The nanobody covered a patch of helices and neighbouring loops on a DJ-1/PfpI domain-containing protein from Bacillota. All structures and binding effects described here were predicted by a model, and none is an experimental finding.

Target sequence: MKRITALLYHDFTALDALGPLEVLGRLPGYEIRYASLSGGPVSNEKGLVVMTEALSSPGPGDILLIPGGMGSRQLVLQDDFLAALRKAALASTLVMTVCTGSALAAAAGLLDGLHATGNKKAFDWTMSMGKKVLWQRDARWTRDGKFYTAAGVSAGIDMALGFVADRFGRERALSLAESMEYGWNERPEDGWCFKRQGK

Starting nanobody: QVKLQESGGGLVQPGESLTLSCAVSVRNVRIPIFGWYRQAPGKQREMVASIEDTDGPAYLDSVKGRFTVSRDNTKNTVKLQMNSLKPEDTAIYYCNAFSSTDEDEYDYWGQGTQVTVSS

The predicted pose of the binder on its target:
């Protein structure tokens, strides 16, 4: 059984974690884990509380998922968190970030030389966390090596389906999206699809 | 609309203290997080401290124990107390405000104030 570990922290954005997990949790052979640096309850500004285990070493085939959220603004200053994140990510088979999760990965030194993206409203701040990262402002999500990075919030769902398509084929991803009644945006380069026309 | 104006910079000797102040003018916007960033000559801007209205302050490790960030909502100011200053702290210091209201996650910056610690 391969693990999908969501690394949660205070004031994470719930959909950044739960959106991709709804997709990935429908895959056979994967088990979802909720972790935090020290374990225990993690809460956010919208009143969600998740019981977590302490972050542990990943096994073969494990996926690390890093949500964004307001809490990332202070976590980029926390060397013990960044070191633990770096250690877990380097040992993971795949790493996925959503929103400002890529700022945390960049601050941990994980994205140097890689193509990556993040949510658009915080993009300049996110870029400042990784000077050597090949930031893709216009991408909805990117894949580079073992790293998938998504733009804001709902883009994580599209990215997770993109991973399903990359690993298991497009028909599997379409079938999964249909079972979720979700209109999948298959275009990783379509970072501005949410903008209203004629505004 | 958010406007930020830093003050309190100057030239000091090693081991001395300075207090930076950021005057905050806010209209129709909630600011959950303020931050202080610095940029030394030839280097990239780095975050040195932040303060969140519910979780309090966080600091860059190299300034922890020497710098204190505080927020006074009554006076609409954010302050950075810098003690035991070192030549490595020489930089332009910027106040930052993060807003998550009608414009989603949005950063506002002041013009900066110079801090110089003689070598």
């Amino acid at each position: 059984m391969k693990r999908i570990t969501a690394l949660l922290y205070h004031d994470f954005t719930a959909l950044d974690a739960l959106g991709p997990l709804e997709v990935l949790g429908r895959l056979p052979g994967y088990e979802i884990r909720y972790a935090s640096l020290s374990g225990g309850p993690v809460s956010n500004e919208k009143g969600l509380v998740v019981m977590t285990e302490a972050l542990s070493s990943p096994g073969p085939g494990d996926i690390l998922l890093i949500p964004g959220g307001m809490g990332s603004r202070q976590l980029v200053l926390q060397d013990d968190f960044l070191a633990a994140l770096r250690k877990a990510a380097l040992a993971s088979t795949l790493v996925m970030t959503v929103c400002t999760g890529s700022a945390l990965a960049a601050a941990a030194g994980l994205l140097d030389g890689l193509h990556a993206t993040g949510n658009k409203k915080a993009f300049d701040w996110t870029m400042s966390m990784g000077k050597k990262v090949l930031w893709q402002r216009d991408a909805r999500w990117t894949r580079d090596g073992k790293f998938y990075t998504a733009a804001g919030v709902s883009a994580g769902i599209d990215m997770a389906l993109g991973f399903v398509a990359d690993r298991f084929g497009r028909e599997r991803a379409l079938s999964l999206a249909e079972s979720m009644e979700y209109g999948w945006n298959e275009r990783p380069e379509d970072g501005w699809c949410f903008k209203r026309q004629g505004k | 609309q958010v406007k930020l104006q830093e003050s309190g910079g100057g030239l000091v000797q090693p081991g001395e203290s300075l207090t930076l102040s950021c005057a905050v003018s806010v209209r129709n916007v909630r600011i959950p997080i303020f931050g202080w960033y610095r940029q030394a000559p030839g280097k990239q801007r780095e975050m040195v401290a932040s303060i969140e209205d519910t979780d309090g302050p966080a600091y860059l490790d190299s300034v922890k124990g020497r710098f204190t960030v505080s927020r006074d909502n009554t006076k609409n100011t954010v302050k950075l107390q810098m003690n035991s200053l070192k030549p490595e702290d020489t930089a332009i210091y910027y106040c930052n405000a993060f807003s998550s209201t009608d414009e989603d996650e949005y950063d506002y910056w002041g013009q900066g104030t110079q801090v110089t610690v003689s070598s």

The target's helices presented M70, R73, Q74, L77 and W125, while its loops supplied the charged D11, E45 and K121. The nanobody met this surface with all three binding loops (CDRs) and part of its framework. Residues are numbered sequentially along each chain, without an antibody numbering scheme, and belong to the nanobody unless assigned to the target.

## Mutant 1: side chain sizes

S50F+D55A+G56I+F98S scored far below the starting design, and the model could not place it reliably on the target. In CDR2, the S50 side chain and G56 backbone had both hydrogen-bonded to target Q74, while D55 lay near the like-charged target D11. In CDR3, F98 had packed against target M70 and R73. Crowding around target Q74 and loss of the aromatic ring were both plausible causes.

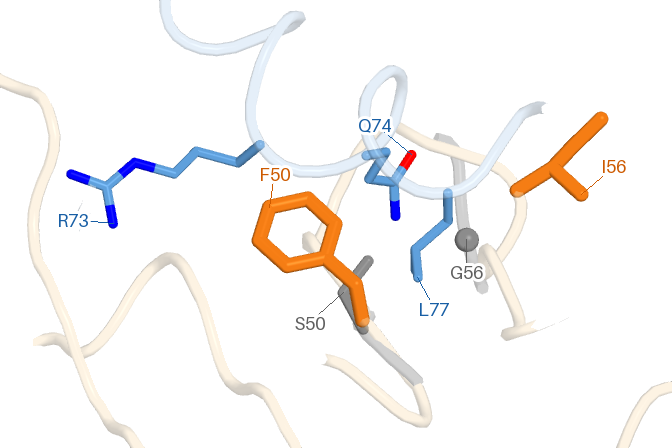
S50F and G56I, laid onto the earlier pose near target R73, Q74 and L77, with old side chains gray, new ones orange and target residues blue. Here and below, any dashes link polar atoms that lie close in one sampled model; a bond that most other predictions lack is treated as absent in the text.

## Mutant 2: aromatics and amides

S50Y+D55N+G56N+F98W was also predicted to diminish binding sharply, leaving no trustworthy pose. These replacements could all form hydrogen bonds, but tyrosine and tryptophan are much bulkier than the residues they displaced. Space may have been limiting at positions 50 and 98, although no single mutation could be blamed.

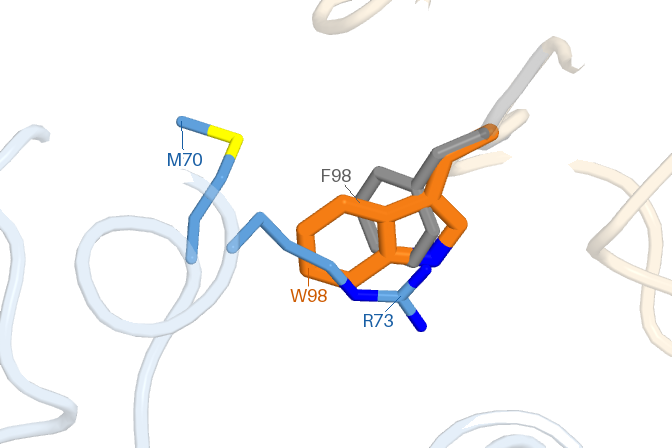
F98W, laid onto the earlier pose beside target M70 and R73.

## Mutant 3: charge at position 52

E52R was predicted to boost binding. In CDR2, E52 had held a negative charge close to target D11. Arginine turned that unfavourable pairing into a salt bridge and also packed against target Q74, which together probably explained the gain. This mutant became the best design so far.

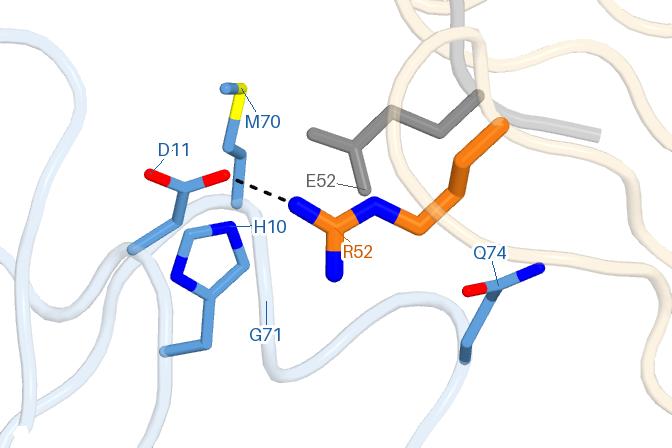
E52R beside target D11, M70 and Q74.

## Mutant 4: acids and a leucine

D55E+Y59D+F98L+Y106D was far less likely to bind, by the model, than the E52R design, and its placement was uncertain. D55 and Y59 had only grazed the target. The likelier losses were the two CDR3 rings, F98 against target M70 and R73, and Y106 against target K121 and A122, though their effects were not separated.

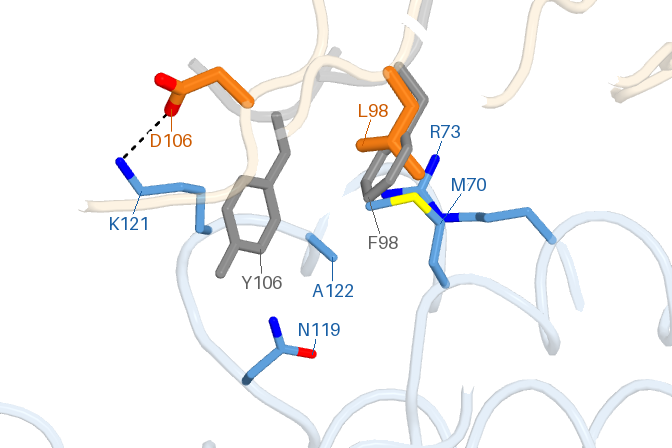
F98L and Y106D near target M70, R73, K121 and A122.

## Mutant 5: a ring at position 52

R52F scored far below the best design so far. Phenylalanine packed against target M70 and Q74, but the salt bridge to target D11 disappeared, as did the hydrogen bond from S50 to target Q74. Hydrophobic contact was apparently a poor exchange for these polar interactions.

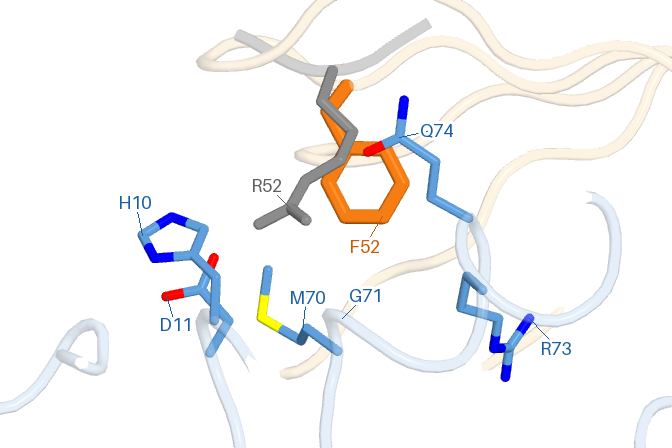
R52F among target D11, M70, R73 and Q74.

## Mutant 6: charge at position 98

F98R alone was predicted to diminish binding severely, and no dependable pose emerged. It replaced the ring lying on target M70 and R73 with a flexible, positively charged chain. Lost packing and repulsion from target R73 could both have contributed.

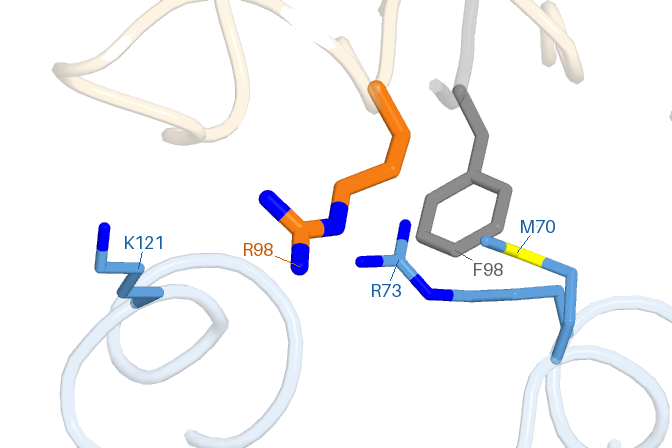
F98R near target M70, R73 and K121.

## Mutant 7: around target R73

I33L+R52K+F98H+D107K scored below the best design so far. L33 in CDR1 retained isoleucine's packing on target M70 and R73, and K52 preserved the salt bridge to target D11. However, H98 lay against target R73 and W125, leaving target M70, and K107 in CDR3 lost the salt bridge that aspartate had made with target R73. The nanobody shifted, giving up the packing of Y37 on target W125 and Y106 on target K121. The two CDR3 mutations were the more likely culprits.

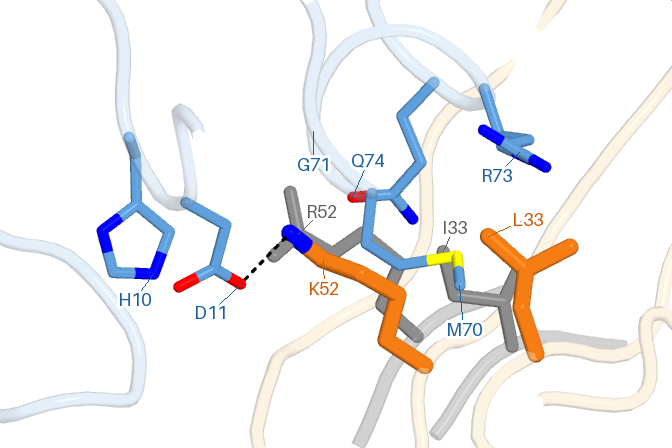
R52K and I33L near target D11, M70, R73 and Q74.

## Mutant 8: CDR1 and CDR3

P32K+I33L+S100K+Y106R left predicted binding about unchanged and was not kept. K32 maintained proline's contact with target M70 and added a salt bridge to target E45, while L33 packed as isoleucine had. K100 made no lasting contact, and R106 gave up tyrosine's packing on target K121 and A122. Gains and losses may have cancelled.

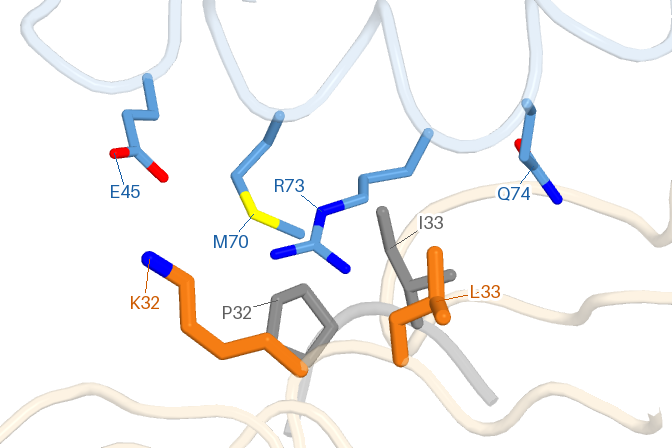
I33L and P32K near target E45, M70, R73 and Q74.

## Mutant 9: position 57

P57I was more likely to bind, by the model, and joined E52R in the best design so far. Both proline and isoleucine merely brushed target Q74, so local contacts did not explain the gain. Away from this CDR2 site, a hydrogen bond appeared between the backbones of Y106 and target K121, suggesting an indirect effect on how the nanobody sat.

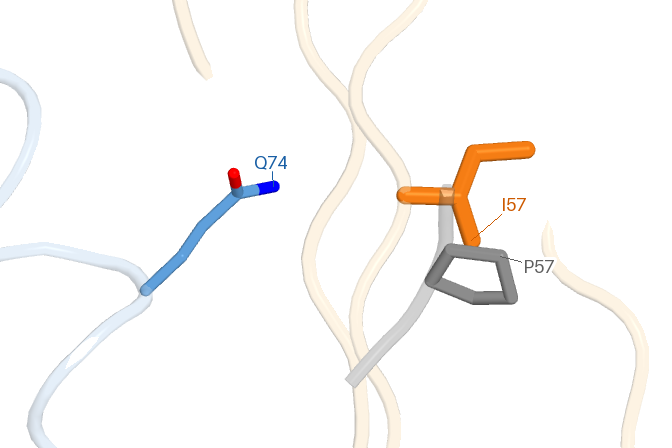
P57I beside target Q74.

## Mutant 10: acid length at position 103

E103D scored level with the best design so far and was set aside. Either acid at this CDR3 position formed a hydrogen bond to target K121 that involved backbone, which may be why side chain length mattered little.

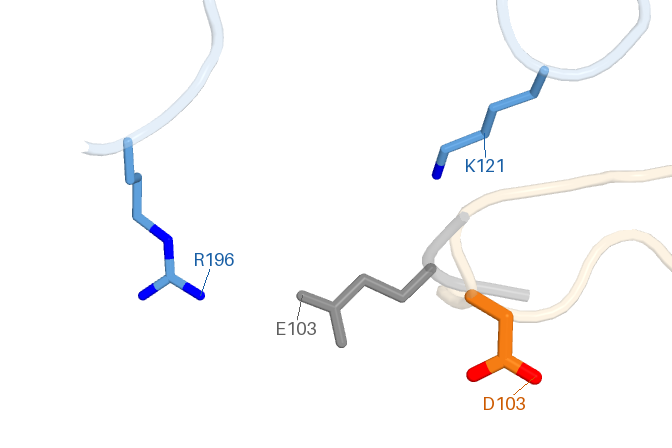
E103D with target K121 and R196.

## Mutant 11: lysine at position 100

S100K, now on its own, was predicted to diminish binding. Serine had made no persistent contact, whereas lysine packed against target E45 and formed a salt bridge with it. D104 also gained a salt bridge to target K121. Yet Y106 lost its backbone hydrogen bond and packing with target K121, and A58 came away from target Q74. The new charge pairs seemingly did not make up for the disturbed fit.

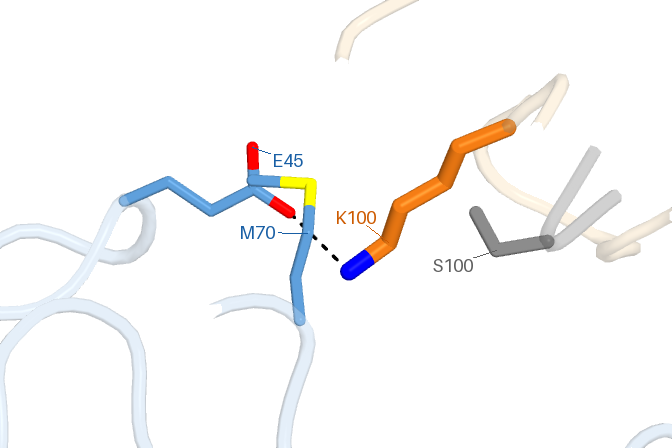
S100K near target E45 and M70.

## Mutant 12: serine at position 56

G56S made no clear difference to predicted binding and was not retained. Serine kept glycine's backbone hydrogen bond to target Q74 and added another to the same residue. The extra bond may have offered little over bonding to water.

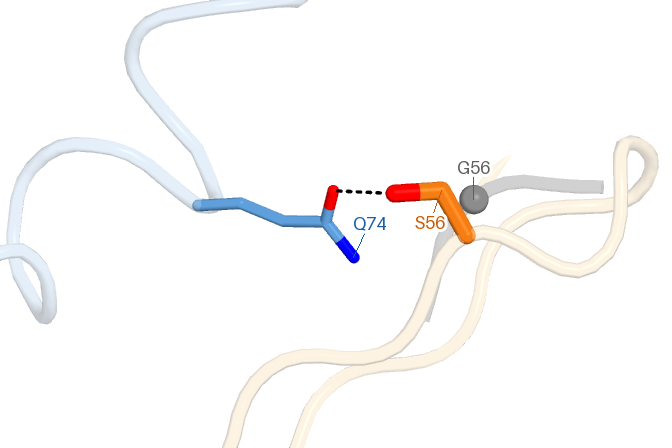
G56S beside target Q74.

## Mutant 13: CDR2 and position 106

S50T+G56R+Y59F+Y106R scored far below the best design so far. T50 and R56 preserved the hydrogen bonds to target Q74 and added packing on target Q74 and H10, respectively. F59, like tyrosine, scarcely reached target L77. The clearest loss was at R106, which surrendered the backbone bond to target K121 and the packing on target K121 and A122. Since mutant 8 had tolerated Y106R, that mutation alone could not safely be blamed.

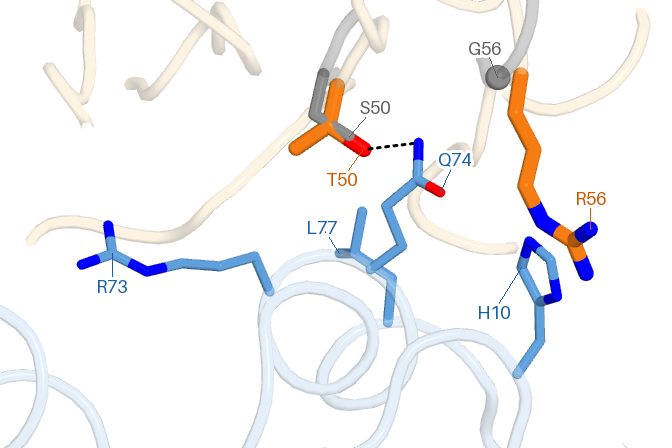
S50T and G56R near target H10, R73, Q74 and L77.

## Mutant 14: positions 55 to 57 and 103

D55G+G56S+I57P+E103D was predicted to boost binding and became the best design so far, keeping R52 while restoring the original proline. The contacts offered no explanation. Position 55 still had no stable partner, position 57 still only skimmed target Q74, and the backbone hydrogen bonds at positions 56 and 103 persisted. G56S and E103D had each been neutral alone. Removing the acid at position 55, which had sometimes approached target D11, may have helped, but D55G was never tested separately.

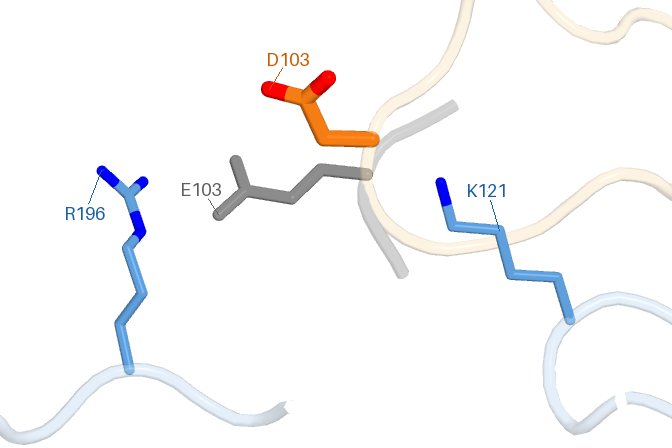
E103D alongside target K121 and R196.

## Mutant 15: serine at position 52

R52S was less likely to bind, by the model, than mutant 14. The short serine lost the salt bridge to target D11 and hardly reached target Q74. Although D102 gained a backbone hydrogen bond to target K121, Y106 lost its own, and R30 in CDR1 lost a salt bridge to target E45. Arginine's reach and charge thus appeared to steady the wider interface.

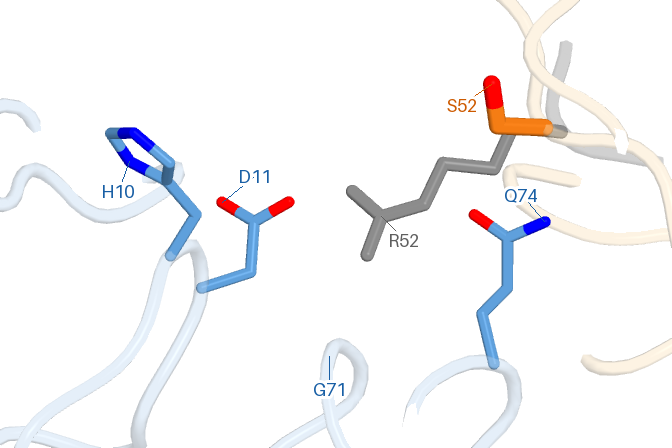
R52S near target H10, D11 and Q74.

## Mutant 16: charges and a hydroxyl

R30S+F98Y+D103N+D107R scored far below the best design so far, with no convincing pose. It removed the partners of two salt bridges, R30 for target E45 and D107 for target R73, and neutralised D103 beside target K121. It also added a hydroxyl to the ring against target M70 and R73. Repulsion between R107 and target R73 was one possible cause among several.

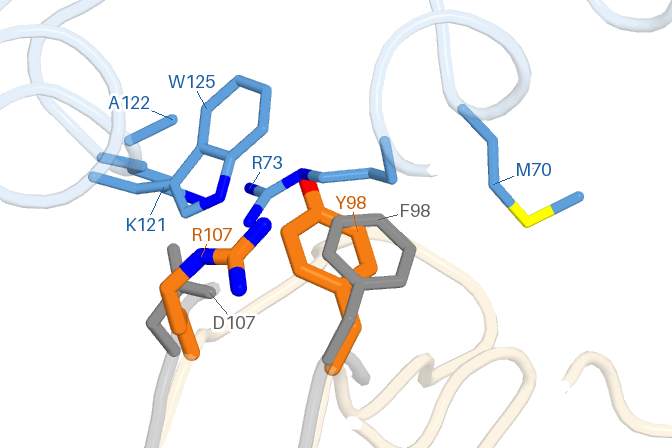
D107R and F98Y, laid onto the earlier pose near target M70, R73, K121 and W125.

## What the predictions favoured

Mutant 14 was the best design overall. It carried E52R+D55G+G56S+E103D relative to the starting nanobody, scored far above it and had a confidently predicted interface.

Final nanobody: QVKLQESGGGLVQPGESLTLSCAVSVRNVRIPIFGWYRQAPGKQREMVASIRDTGSPAYLDSVKGRFTVSRDNTKNTVKLQMNSLKPEDTAIYYCNAFSSTDDDEYDYWGQGTQVTVSS

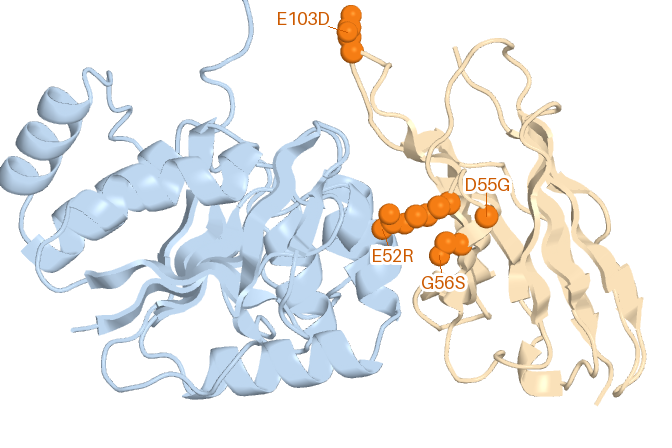
The final complex, with the target pale blue, the nanobody pale orange and side chains that differ from the start as orange spheres.

The predictions favoured a long, positive side chain at position 52 to pair with target D11, with arginine outperforming glutamate, phenylalanine and serine. They also favoured phenylalanine at position 98, packing with I33 on target M70 and R73, and an acid at position 107 opposite target R73. Every mutant that replaced F98 fared worse, although only F98R was tested alone.

Small residues at positions 50 and 56 suited hydrogen bonding to target Q74, while D103 and Y106 held target K121, and R30 paired with target E45. The framework contacts of Y37 with target W125, and of M47 and L60 with target L77, were present in both the starting and final designs, but those residues were never mutated.

The results argued against an acid facing target D11 and a positive charge facing target R73, and more tentatively against bulk at position 50. Nor did they favour adding a salt bridge at the expense of existing packing and backbone hydrogen bonds.